Antibody variants against an Imm33-like domain

A tyrosine on a strand of the target, a bacterial Imm33-like domain-containing protein, was the landmark of this site. Around it lay acidic side chains, a tryptophan and a charged stretch of helix. The binder was an antibody Fv, numbered here sequentially along each chain. All structures and binding effects were model predictions, and experiments might show something different.

Target sequence: MNDMVSERQQRICDKFDLPAQAPEPMVALAIGSLAQSPIYGTRVALPENGTISWFIHCGEHDDALDFYQPLHAEHLHEMLPQVLDYLALPSGAKFILDREGYEDVWLEV

Starting design: VH: QITLKESGPTLVKPTQTLTLTCTVSGFSLSKVAVHWIRQPPGKALEWLGVIHIIDRKVYNAAFMSRLTITKDNSKNQVVLTMNNMDPVDTATYYCARIKTTSLGFDYWGQGTLVTVSS VL: DIQMTQSPSSLSASVGDRVTITCKASQDIDTDLAWYQQKPGKAPKLLIYDASTRRTGVPDRFSGSGYGTDFTFTISSLQPEDIATYFCQQEYKSPITFGQGTKLEIK

At the start, CDR-H2 lay against that tyrosine, target Y102, and against target I96, D104 and W106. CDR-H3 met target E100 and G101, while CDR-L3 reached target D14, K15 and D17. Each candidate was made from the best design so far, the incumbent, and compared with it.

The first candidate carried light I29R, at a CDR-L1 position with no lasting target contact. With this mutation, predicted binding went down. No reliable pose emerged, so contacts could not explain the loss, although the isoleucine may have supported its loop from within.

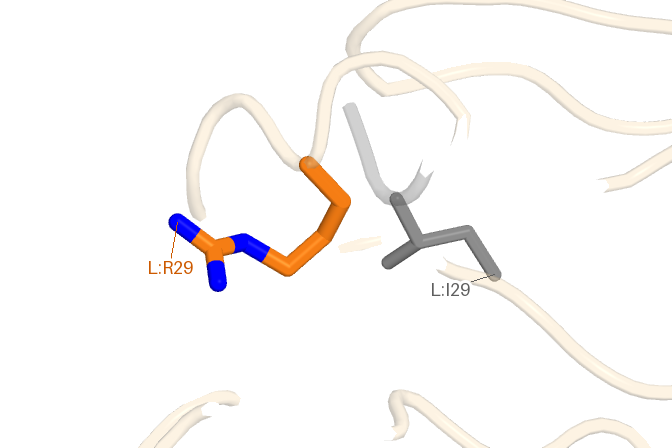
Light I29R, with the old side chain gray and the new one orange; target residues, blue in close-ups, are too distant to appear here. Throughout, dashed lines are the polar contacts of just the one model drawn; the discussion ignores those that don't recur across predictions.

Heavy R56N replaced a CDR-H2 arginine that formed a salt bridge with target D104 and rested on target W106. Of the two designs, the better predicted binder was the incumbent. The candidate could not be placed with confidence, and a short, neutral asparagine probably replaced neither interaction.

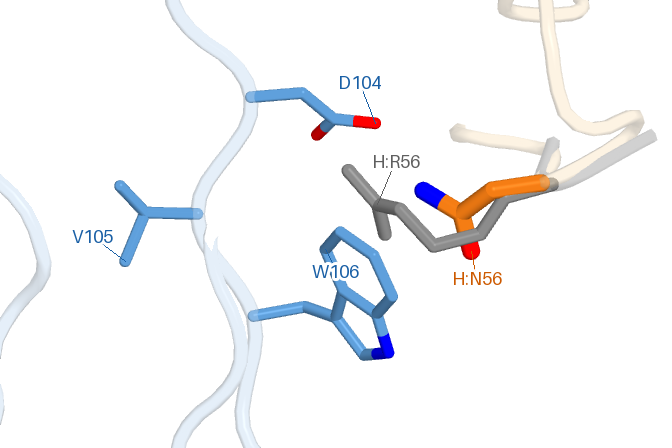
Heavy R56N, laid onto the earlier design's pose, with target D104, V105 and W106.

Light Y92W enlarged a CDR-L3 ring that lay against target K15. This candidate was predicted to bind more strongly and became the incumbent. The tryptophan still met target K15, perhaps covering more of its aliphatic stem. Elsewhere, heavy I53 gained a backbone hydrogen bond to target Y102, heavy K99 a salt bridge with target E100, and heavy T101 a hydrogen bond to the backbone of target E103, while heavy H52 lost its hydrogen bond to target D104. Some of the benefit may therefore have come from the interface resettling.

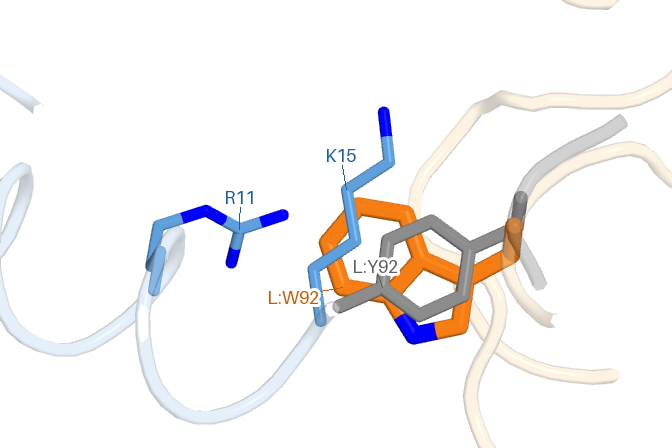
Light Y92W with target R11 and K15.

Heavy I53F changed the CDR-H2 residue that leaned on target Y102 and shared a backbone hydrogen bond with it. Introducing phenylalanine sharply lowered predicted affinity. There was no dependable pose, but the ring may have been too bulky for the space.

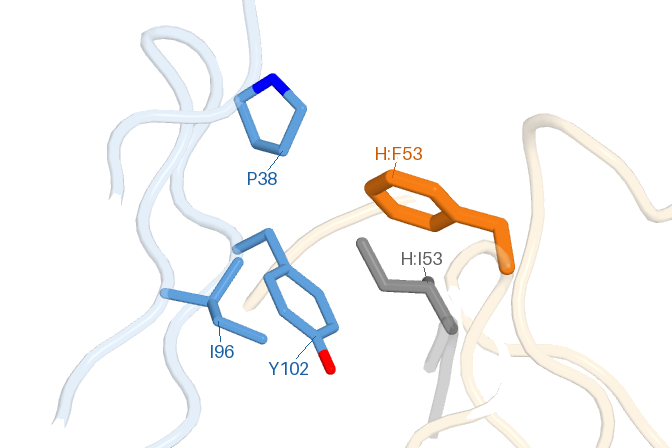
Heavy I53F with target P38, I96 and Y102.

Heavy R56T put a small, branched residue in place of the arginine spanning target D104 and W106. The mutation severely compromised modelled affinity. The binding geometry was uncertain; like asparagine, threonine presumably lacked the necessary reach and charge.

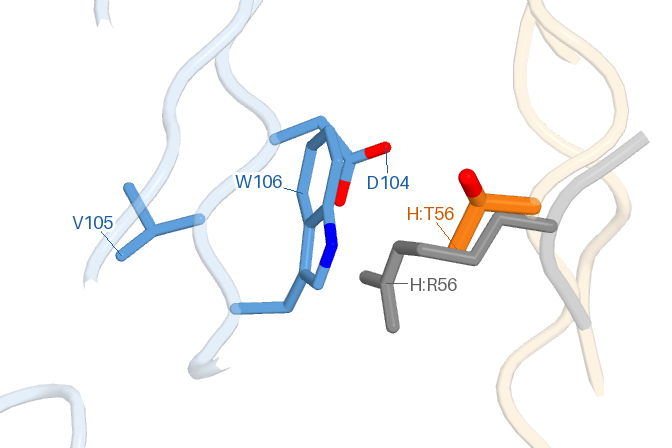
Heavy R56T with target D104, V105 and W106.

Heavy I53Y exchanged the isoleucine on target Y102 for a ring bearing a hydroxyl. The computed binding outlook was strongly negative. No convincing complex resulted, suggesting that a polar tip could not make up for an ill-fitting ring.

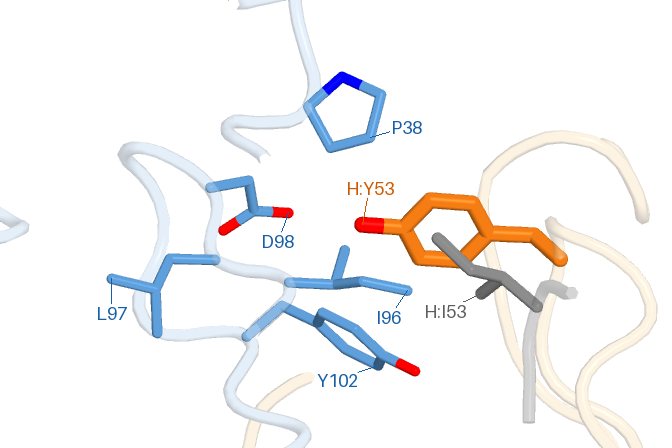
Heavy I53Y with target P38, I96, L97, D98 and Y102.

Heavy I53W brought the largest aromatic side chain to the same contact with target Y102. With this change, predicted binding fell steeply. The pose was again unresolved, and the agreement among the aromatics pointed to a limit on size or shape.

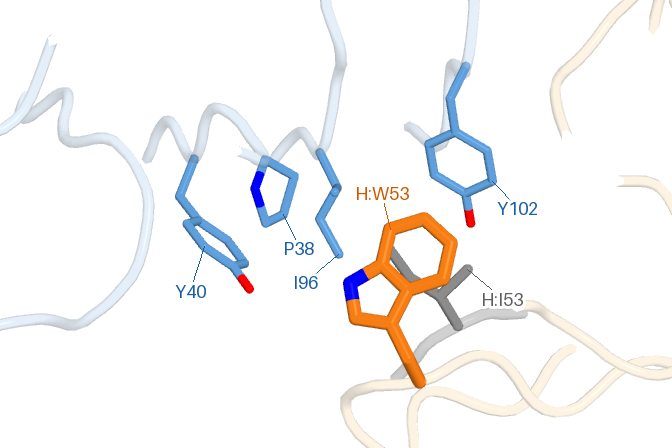
Heavy I53W with target P38, Y40, I96 and Y102.

Heavy T101V altered a CDR-H3 threonine that paired backbone to backbone with target G101, made further hydrogen bonds to the backbones of target G101 and E103, and lay against the latter. Between incumbent and candidate, the prediction favored the incumbent. Valine kept the backbone pairing and the packing but lost the other hydrogen bonds. Since the two side chains have nearly the same shape, the missing hydroxyl was the likely cause.

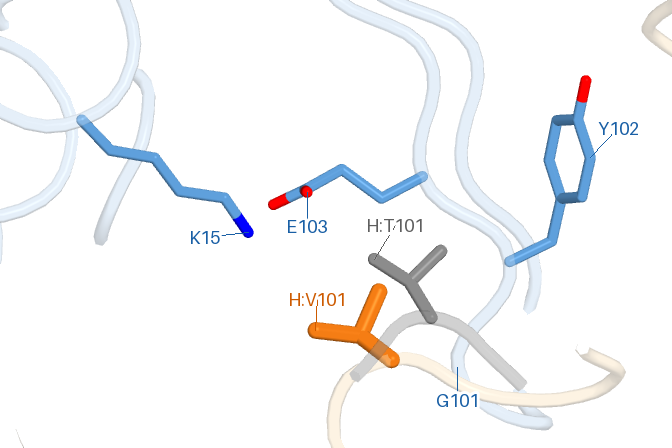
Heavy T101V with target K15, G101, Y102 and E103.

Light D32Y replaced a CDR-L1 aspartate that had no consistent contact with the target. This candidate was modelled as binding more strongly and took over as incumbent. The tyrosine only grazed target K15. Heavy T101 gained a hydrogen bond to that lysine and gave up those to the backbones of target G101 and E103, though its backbone pairing survived. Such slender contact did not fully explain the gain; removing the acid may have mattered as much as adding the ring.

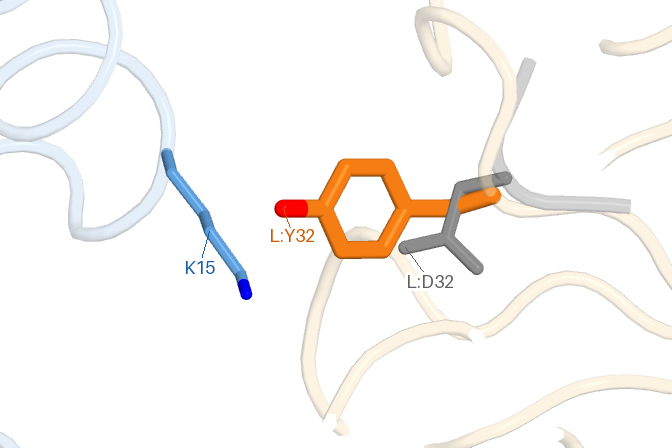
Light D32Y with target K15.

Heavy H52V removed a CDR-H2 histidine that hydrogen-bonded to target Y102 and sat against target D104. Introducing valine greatly lowered expected affinity. Contact with target D104 remained, but the bond to the tyrosine was gone, as was that from light K93 to the backbone of target D14. Packing alone was apparently not enough here.

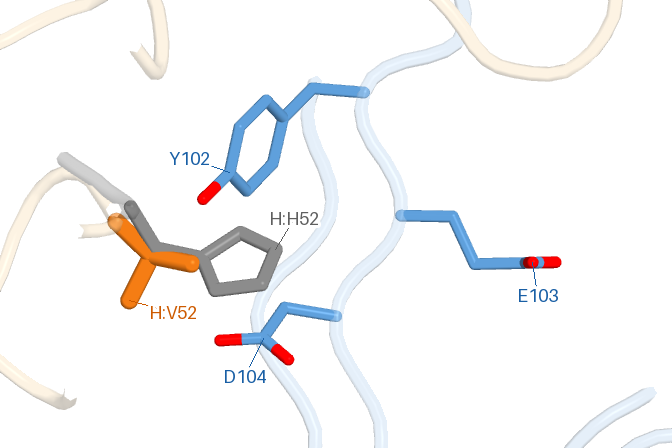
Heavy H52V with target Y102, E103 and D104.

Light Y32E put an acid back where tyrosine had been brushing target K15. The mutation compromised predicted affinity, even though glutamate formed a salt bridge with that lysine. Heavy T101 lost its hydrogen bond to target K15 and regained one to the backbone of target G101. With both acids ranking below tyrosine, a carboxylate here may have cost more in desolvation than it repaid.

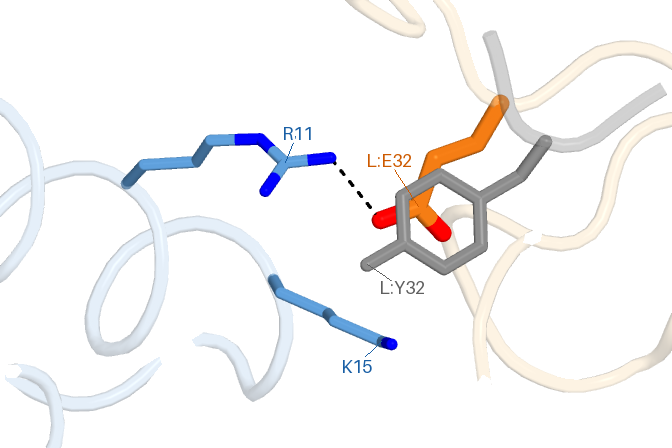
Light Y32E with target R11 and K15.

Heavy R56K kept the positive charge of the residue that paired with target D104 and covered target W106. The predicted outlook for binding was much worse. No trustworthy pose was obtained. Taken with asparagine and threonine, this suggested a need for arginine's flat guanidinium, which can bond to a carboxylate while lying on an aromatic ring.

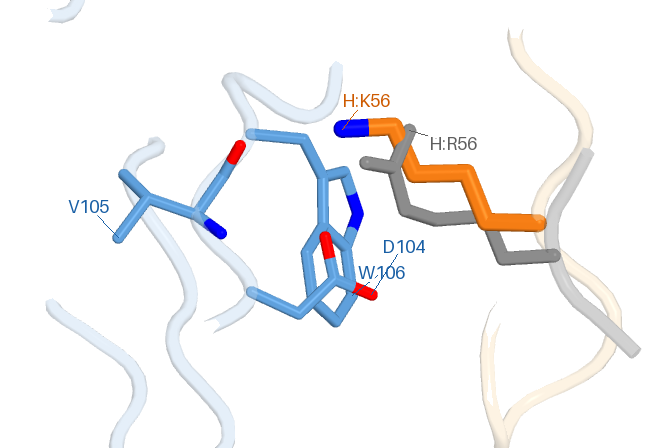
Heavy R56K with target D104, V105 and W106.

Heavy T101K replaced the threonine that now hydrogen-bonded to target K15, paired with the backbone of target G101 and touched target E103. With lysine there, predicted binding went up, and the candidate became the incumbent. The bond to target K15 went, but lysine kept the pairing and packing, and added a salt bridge with target E103 and a hydrogen bond to target Y86. Light D28 also gained a salt bridge with target R11, and light K93 a hydrogen bond to the backbone of target K15. The position seemed to reward a polar group, which valine lacked, and especially a charged one with reach.

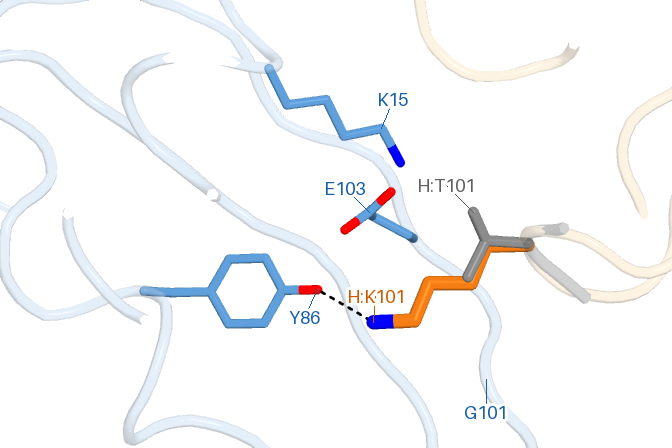
Heavy T101K with target K15, Y86, G101 and E103.

Heavy I53Y came up again on this newer background, where the isoleucine retained its packing and backbone hydrogen bond with target Y102. Of the two, the incumbent was by far the better predicted binder. The candidate had no well-defined pose, so the intervening mutations had apparently made no room for a ring.

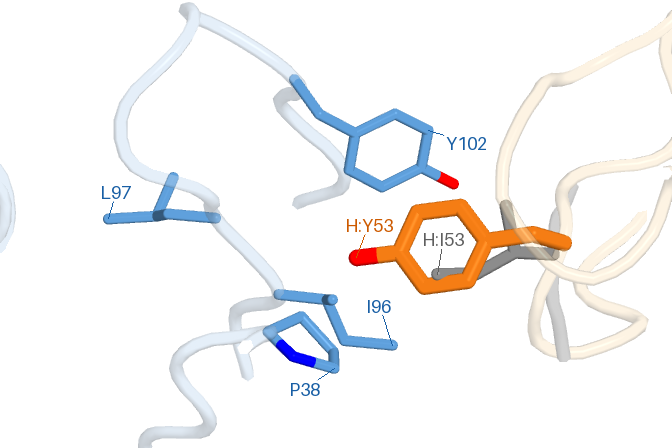
Heavy I53Y, laid onto the earlier design's pose, with target P38, I96, L97 and Y102.

Light K93G removed a CDR-L3 lysine that hydrogen-bonded to the backbones of target D14 and K15 and formed a salt bridge with target D17. This candidate was predicted to bind about as strongly as the incumbent, which stayed. Glycine made no persistent contact, but light Y32 settled against target K15 and light W92 against target D14. That packing may have offset the lost polar bonds.

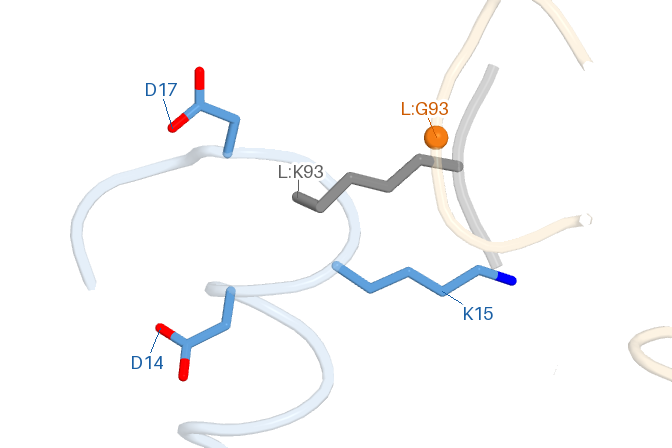
Light K93G with target D14, K15 and D17.

Heavy T100G took the side chain off a CDR-H3 residue resting on target G101. Introducing glycine raised computed affinity, and the mutation was kept. The glycine only skimmed target E100, G101 and Y102, while light K93 gained packing against target K15. The contacts offered little explanation, though glycine's backbone freedom may have let the loop sit more comfortably.

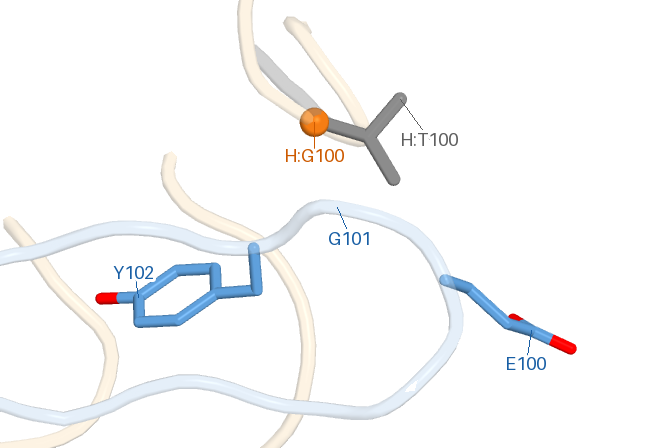
Heavy T100G with target E100, G101 and Y102.

Heavy S30T added a methyl group to a CDR-H1 serine that had no stable target contact. The mutation left predicted affinity about where it was, and the incumbent remained. Threonine did not engage the target either, which probably explained the indifference.

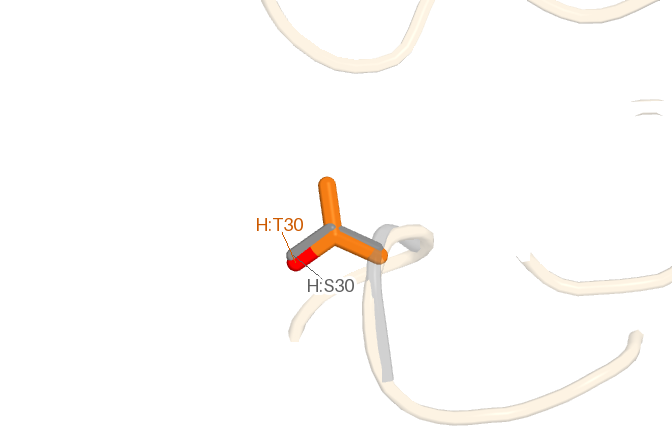
Heavy S30T, with no target residue near enough to be drawn.

The best design overall carried heavy T100G + T101K and light D32Y + Y92W. It ranked far above the start in predicted binding, and its interface was modelled with confidence.

Final design: VH: QITLKESGPTLVKPTQTLTLTCTVSGFSLSKVAVHWIRQPPGKALEWLGVIHIIDRKVYNAAFMSRLTITKDNSKNQVVLTMNNMDPVDTATYYCARIKGKSLGFDYWGQGTLVTVSS VL: DIQMTQSPSSLSASVGDRVTITCKASQDIDTYLAWYQQKPGKAPKLLIYDASTRRTGVPDRFSGSGYGTDFTFTISSLQPEDIATYFCQQEWKSPITFGQGTKLEIK

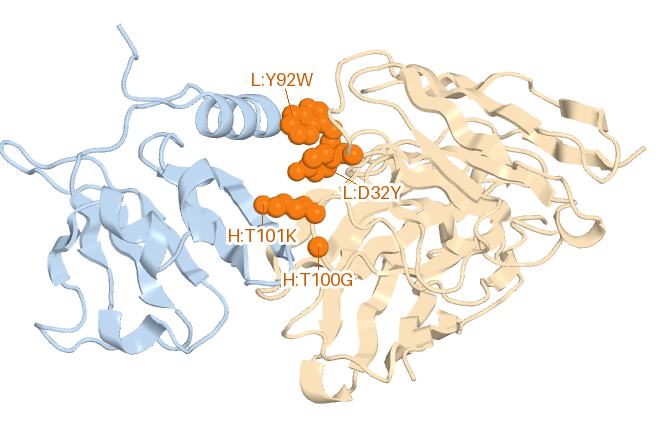
The whole final complex, with the target pale blue, the binder pale orange and the side chains that differ from the start as orange spheres.

For this target, the predictions favored a closely fitted CDR-H2: a hydrogen-bonding histidine at heavy 52 and a compact isoleucine at heavy 53 against target Y102, with arginine at heavy 56 across target D104 and W106. Heavy I54 covered target I96 and W106 but was never varied. In CDR-H3 they favored glycine at heavy 100 between lysines facing the target's acids, with heavy K99 meeting target E100, and heavy K101 reaching target E103 and Y86 while its backbone paired with target G101.

On the light chain they favored aromatics near the target's helix, with tryptophan at light 92 against target R11 and K15, and tyrosine at light 32. Light D30 also paired with target R11 in the final complex, while the polar contacts of light K93 appeared dispensable. The changes to avoid were aromatic rings at heavy 53, valine at heavy 52 or 101, an acid at light 32, arginine at light 29, and every replacement tried for heavy R56, even lysine.